Side-chain changes in a minibinder against a Myxococcus VWFA domain-containing protein

At the centre of this site sat a histidine, held in a loop between a proline and an aspartate, with a ring that could offer both hydrogen bonds and a flat surface to lean on. It belonged to our target, a VWFA domain-containing protein from Myxococcus. All structures here were computed, and every verdict on binding came from a prediction of the interface, with nothing measured.

The target sequence was: MRRVAVVAFLALLFVDCRDERLVPSLPPGFHVDTYAQRSASAVDVLWVVDDSASMAPRQESLARNFQAFISLFREGRIDYRMGVATTDTFARPGELVGTPRVLRPDTPGLEQAFADSVRVGTGGSAYETGLEAASQVLERLARENAPVLEARASCVSSCATDACREACRATHAVEFLRPEAWLYLAFVTDEDDRSPHDVRMYWREFSRAKGLGNDGTVLASAIIGDVPANGCGAEPGARYAELVSLMGGELGSICDEDFAETLRTLATSAVGLRRSFALARVPREDSLRVRVRHACGTPESSLRACGSVDRAACEGQSAEALEVVCVPEVGGEHGWVYQPERGTVFFAGDSVPGLGSRVELEYVEAGS

The starting binder was: MSERFKKDYKRDKEFIKGLDKKEGKFYFERFKREYRELKREYDEYGPQYKQWDEEDLELFYIAAAILKEKFGLEDDDGFF

In silico complex, binder last:
Amino acid sequence: MRRVAVVAFLALLFVDCRDERLVPSLPPGFHVDTYAQRSASAVDVLWVVDDSASMAPRQESLARNFQAFISLFREGRIDYRMGVATTDTFARPGELVGTPRVLRPDTPGLEQAFADSVRVGTGGSAYETGLEAASQVLERLARENAPVLEARASCVSSCATDACREACRATHAVEFLRPEAWLYLAFVTDEDDRSPHDVRMYWREFSRAKGLGNDGTVLASAIIGDVPANGCGAEPGARYAELVSLMGGELGSICDEDFAETLRTLATSAVGLRRSFALARVPREDSLRVRVRHACGTPESSLRACGSVDRAACEGQSAEALEVVCVPEVGGEHGWVYQPERGTVFFAGDSVPGLGSRVELEYVEAGS
Amino acid sequence: MSERFKKDYKRDKEFIKGLDKKEGKFYFERFKREYRELKREYDEYGPQYKQWDEEDLELFYIAAAILKEKFGLEDDDGFF
């Protein structure tokens, strides 16, 4: 069975401008794709915390450093929810711990409530099954949410206006694992995962938690024993590292004495900053140029990954004007690459465009 | 049998060893469900998509069989 995909060559080579005196000449097939960098508007964070005897100092480091994690969420005004589970699947299968079990921006005493929730104790089994623990939580929530979401769908289907549909969503709200929210899994453990089967089983399950085609709204990060081992007494977290690689989150070391910097790094991925930007057309790769425009008030510390920075257009502009021009490096740990198999520009490390920046992708379309 | 299969089989056996009967019934139904879902995807997309292999199917089947034997569970849906 041969179906030849008909590639329609659009006649994009000609901008029909009858008076070219006032229009700059551009190469045929030239494009600029522009994207505003935004965070997710809503995020559900599931913490899965190891409750074994050796974890007490690590639970305390997590508890102490809430502000390092949450500050970017607050900057982005993200509607976040947080739940905590332990890696001990057998004691409390599918349960969130703490009081309240789901933390929100308006939770009274939020910092203390988070601290109390992640201090999950050290009486857990030596048989730590963090991936299975997360699976149990998601499956239980999906089951418990189902009747509410069915009522929501019925309500929405009778609506003629967006105001009606929004009221339906407010009336038929779920507390956690919300359809409209990104899902962020955060594993914190000093042992490797002992859950059954291949990590890919959990990857597929977690990706399906947001429905088919929404795998880009589910991420996982981990604070784990280094792979390979680094001598702090932690077991290398190889299965968690594999999950994170499949899902696109960040890794931190459980061996760090303090998690502040690690938690700031995890927060970047947790708030859903886009790292990939699709091109509208197939580029001639050698023509591709990337610029990121930042607000004129952007501190120099936020521009460290730029190969060059031009602030000249900021003269006389407000602090909010997007006139700082960053040209990021190509490749490396803190630069961009083109991914032809996906048709995207991908930003690594410190080159990820900050909140409120504008990404500009300039290129000539292939075949022009 | 690949080395990955042997390692996963051993992991599955250790996991099952720690279960009680209620937990065993739960994972019996879960592993049967995972087998069916993975089998359906294989039949629909074929092995060239490499989303899984026959060893992964076999592991789910074997794990379900071990649970059935250990806990004396019934094959109500004709899975075996």

The binder had 80 residues, so any higher residue number you meet is the target's. Its first helix lay along target loops bearing F90, Y127, P196 and that histidine, H197. Its second met a polar, helical surface that included E132, E139 and R204, and its third approached R200 and M201. Each design was made from the best one so far, the incumbent, and compared with it.

1. According to the prediction, the design with D12V and E14M bound the target far worse than the incumbent. In the first helix, D12 had hydrogen-bonded to the side chain and backbone of target H197, while E14 had rested against Y127. Valine's side chain could not supply those bonds, a plausible cost, but the variant had no reliable pose and either change could have been responsible. Neither was kept.

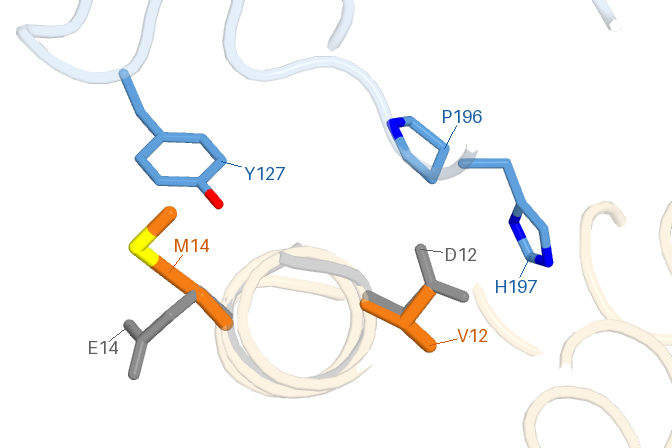
D12V and E14M are laid onto the earlier pose, with old side chains gray, new ones orange, and target Y127, P196 and H197 blue. These views use one predicted model apiece and draw its polar contacts as dashes; the text goes by what most predictions agree on, which may be fewer bonds.

2. When the binder underwent E41S and D56S, its complex was predicted to form far less readily. E41 in the second helix had made a salt bridge with target R204, and D56 in the third had paired with R200, despite lying near the acidic D198. The variant could not be placed with confidence, perhaps because short, neutral serines left those arginines without partners. The starting design stayed.

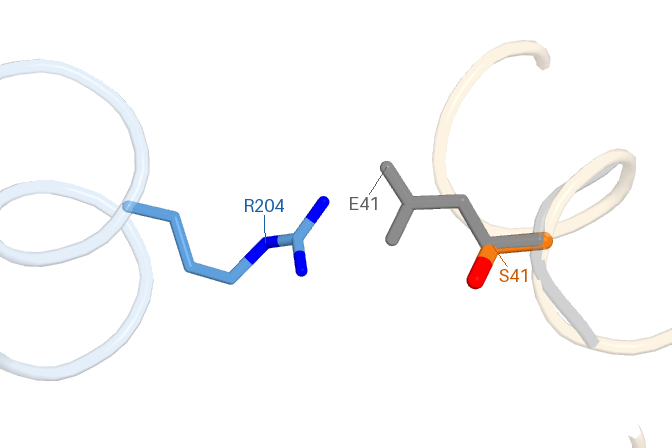
E41S is overlaid on the earlier pose beside target R204.

3. With G18Q introduced, the computed verdict for binding was a large improvement. The glycine, at the end of the first helix, had only grazed target F90. Glutamine lay against both F90 and Y127, and farther away the binder's Q51 gained a contact with W203. The added side chain probably covered aromatic surface that glycine had left bare. This design became the incumbent.

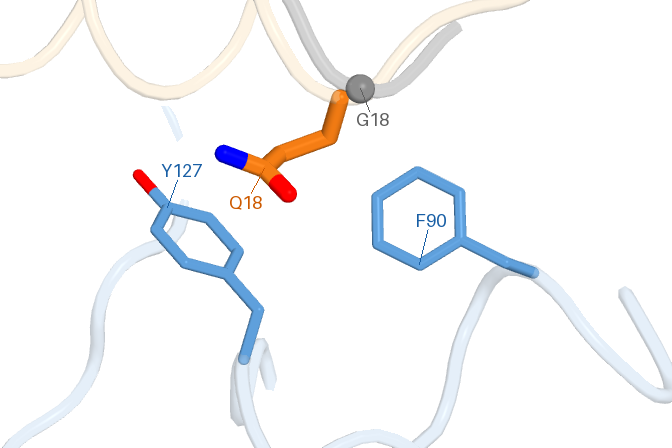
G18Q is shown with target F90 and Y127.

4. R4I with D56N yielded a binder expected to grip the target far less firmly than the incumbent. R4, early in the first helix, had formed a salt bridge with target D198 while sitting near the positive R200, and D56 had been close to D198. The changes removed those like-charge pairings, but also the bridge and an acid near a basic patch, which may have mattered more. No dependable pose emerged, and both were dropped.

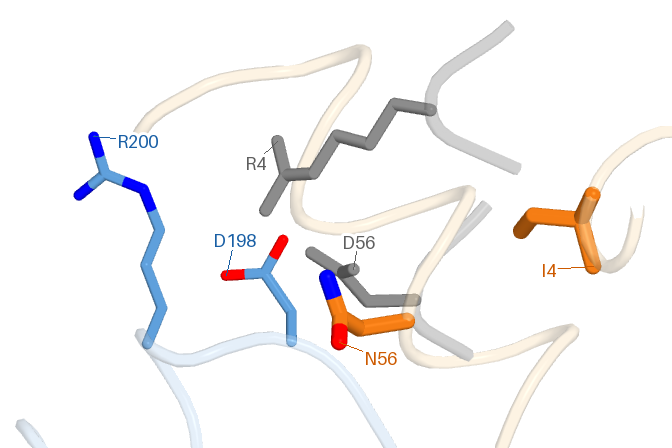
R4I and D56N are placed on the earlier pose near target D198 and R200.

5. The design carrying F31L and L38P was predicted to bind far worse. From the second helix, F31 had pressed against target P196 and H197, and L38 against R204. Leucine lacked the flat ring, and proline, with no backbone amide hydrogen, may have disrupted the helix. The effects could not be separated, the pose was uncertain, and the incumbent stood.

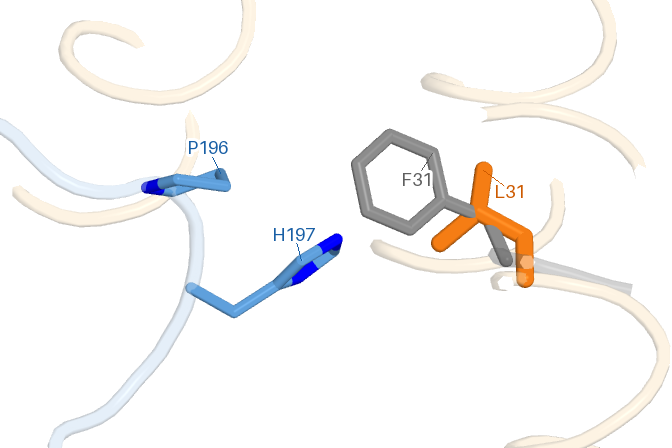
F31L is superimposed on the earlier pose with target P196 and H197.

6. After E23F and F26D, the complex was expected to form far less readily. Near the start of the second helix, E23 had just brushed target F90, and F26 had covered Q136. No convincing arrangement was found for the variant. Aspartate may have sacrificed that cover while bringing negative charge toward target E132 and E139, though the new phenylalanine could also have contributed. Both changes were discarded.

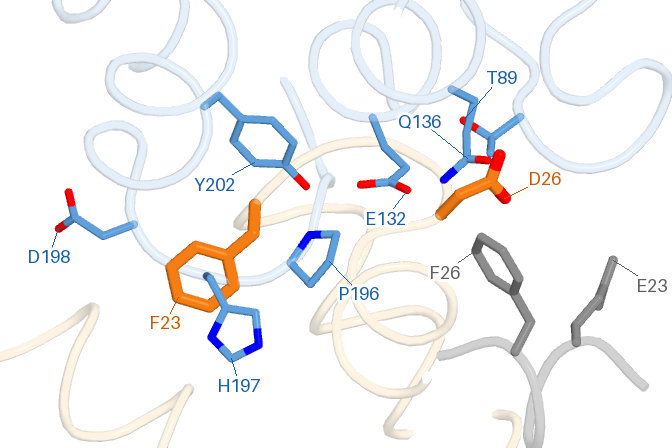
E23F and F26D are laid onto the earlier pose, with target residues including T89, E132 and Q136.

7. For D56Q alone, the predicted verdict was a large impairment. In the incumbent, this third-helix aspartate had sat near target D198, so removing its charge might have seemed helpful. That contact did not explain the result, and the variant gave no trustworthy pose. Possibly the binder needed an acid near target R200, the partner of D56 in the starting design. The change was not kept.

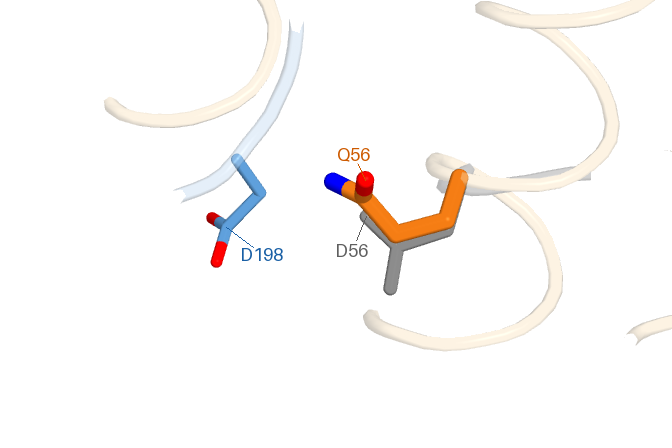
D56Q is overlaid on the earlier pose next to target D198.

8. R30Q and L38E gave a binder modelled as gripping far less firmly. In the second helix, R30 had bridged to target E132 and E205 and hydrogen-bonded to S135, while L38 had leaned on R204. Losing a positive charge among those acids seemed a likely cost, but with paired changes and an unsettled pose, the blame could not be assigned. The incumbent remained.

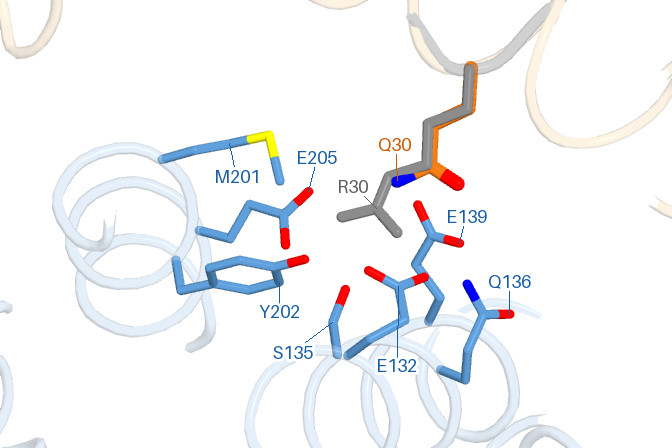
R30Q is set on the earlier pose among target residues including E132, S135 and E205.

9. By the prediction, the design with D8Y and Q18W bound far worse. In the first helix, D8 had been near the like charge of target D198, and Q18 had lain against F90 and Y127. Either bulky ring might have crowded the interface, although no reliable pose was available to show it. Neither was carried forward.

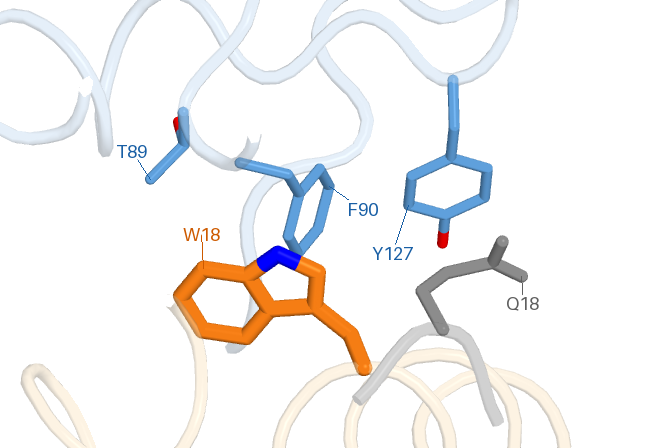
Q18W is superimposed on the earlier pose beside target T89, F90 and Y127.

10. When the binder underwent D12Y and E23Q, its complex was predicted to form more readily. Tyrosine gave up the aspartate's bond to the backbone of target H197, but still hydrogen-bonded to the side chain and added packing against P196 and H197. Q23 bonded to the backbone of F90, a residue the glutamate had scarcely reached. Elsewhere, binder R11 gained bonds to the backbone of S195 and P196, E34 settled against H197, R4 lost its bridge to D198, and D56 no longer lay near that acid. Either change could have improved the fit, and both entered the incumbent.

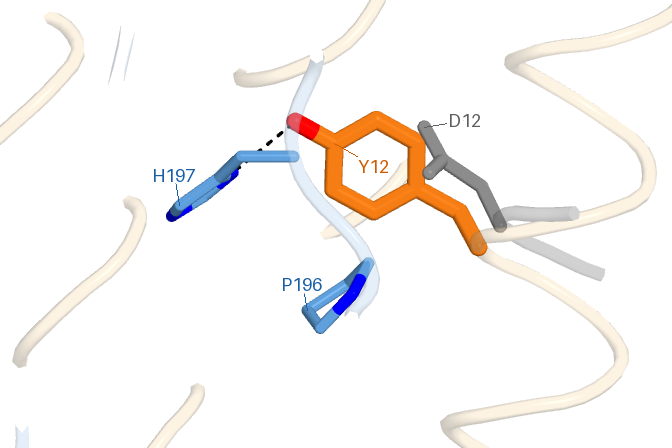
D12Y is shown with target P196 and H197.

11. With Y49D and D56Q introduced, the computed verdict was improvement. Y49, in a binder loop, had made no lasting contact, whereas D49 formed a salt bridge with target R200. D56 had held that bridge in the incumbent, and Q56 now rested on M201. Binder W52 gained contact with D198, R4 left the vicinity of R200, and R11 lost its backbone bonds. Recall that D56Q alone had fared badly. The new aspartate plausibly took over the acid's job, although the incumbent had also changed in between. Both changes were carried forward.

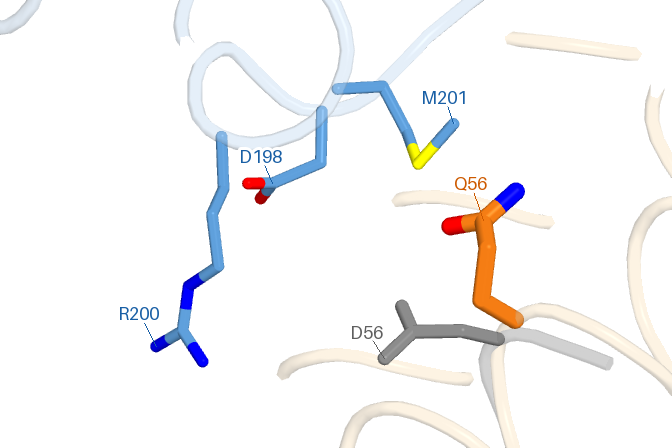
D56Q is shown with target D198, R200 and M201.

12. F31Y and E41I yielded a binder predicted to hold the target far less firmly. In the second helix, Y31 kept the phenylalanine's contact with target H197 but lost P196. E41 had bridged to R204 and R208, whereas isoleucine found no steady partner. Binder F60 also came off H197, and new contacts from E14 to Y127 and F15 to E132 apparently did not compensate. The added hydroxyl, the missing charge or both could have been responsible. The incumbent stayed.

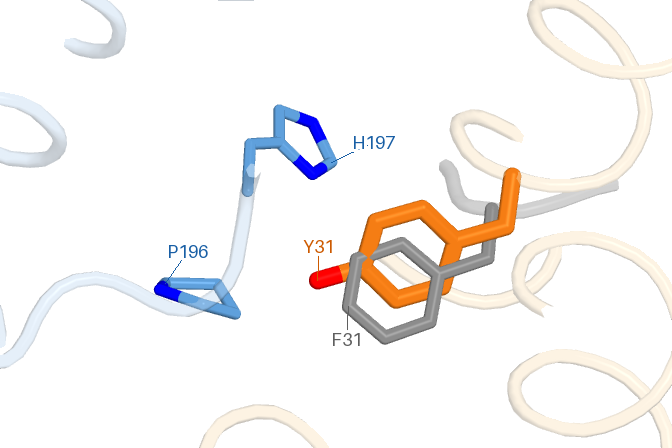
F31Y is shown beside target P196 and H197.

13. According to the prediction, the F15I design bound far worse. This first-helix phenylalanine had touched target F90, T129 and P196, with a backbone hydrogen bond to Y127. Isoleucine only packed against Y127 and P196. Binder Y27 lost its hydrogen bond to E132 and E34 came near the like charge of E205, though Q48 and D53 picked up R204. The smaller, branched side chain probably could not span the loops as the ring had. F15 was retained.

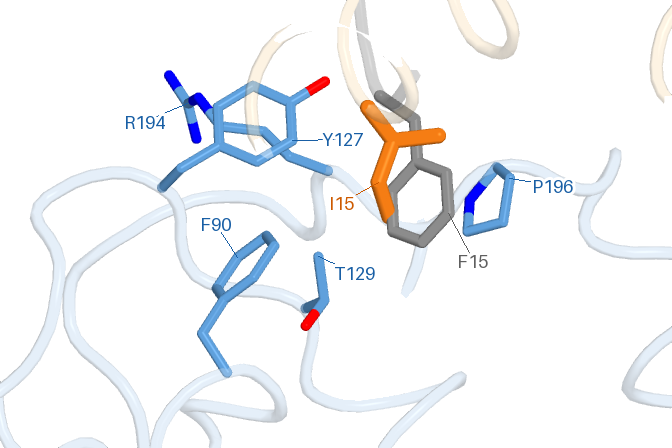
F15I is shown among target F90, Y127, T129, R194 and P196.

14. After Q18K, the complex was expected to form about as readily as the incumbent's. Lysine lay against target F90 and Y127 just as glutamine had, suggesting that a long, slender side chain mattered more here than the group at its tip. Q18 stayed.

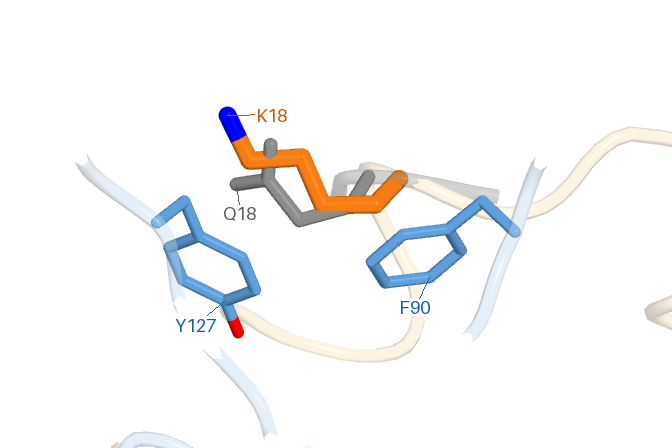
Q18K is shown with target F90 and Y127.

The best design overall was the eleventh, which carried D12Y, G18Q, E23Q, Y49D and D56Q. It was predicted to bind far better than the start, with a confidently modelled interface.

Its sequence was: MSERFKKDYKRYKEFIKQLDKKQGKFYFERFKREYRELKREYDEYGPQDKQWDEEQLELFYIAAAILKEKFGLEDDDGFF

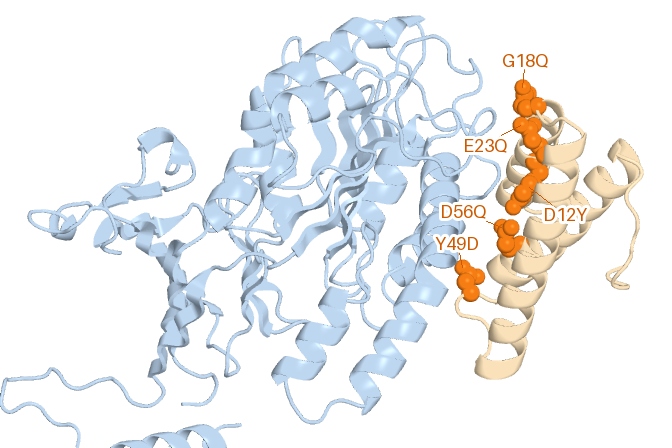
The final complex is shown with the target pale blue, the binder pale orange, and side chains that differ from the start as orange spheres.

So what did this target want from a binder? Against its loops, the predictions favored aromatic rings: most clearly binder F15, along with Y12 and F31 around target P196 and H197, though those two were only changed alongside other positions. Beside F90 they favored glutamine or lysine at binder position 18, and the best design offered a hydrogen bond from Q23. Against the target's helices they favored complementary charge, with binder R30 facing E132 and E139, E41 facing R204 and R208, and an acid at 49 or 56 within reach of R200.

The clearest things to avoid were glycine at 18, isoleucine at 15, and removing the acid at 56 without supplying another. On the weaker evidence of paired changes, the predictions also disfavored valine at 12, tryptophan at 18, aspartate at 26, proline within the second helix, and neutral replacements for R30 or E41.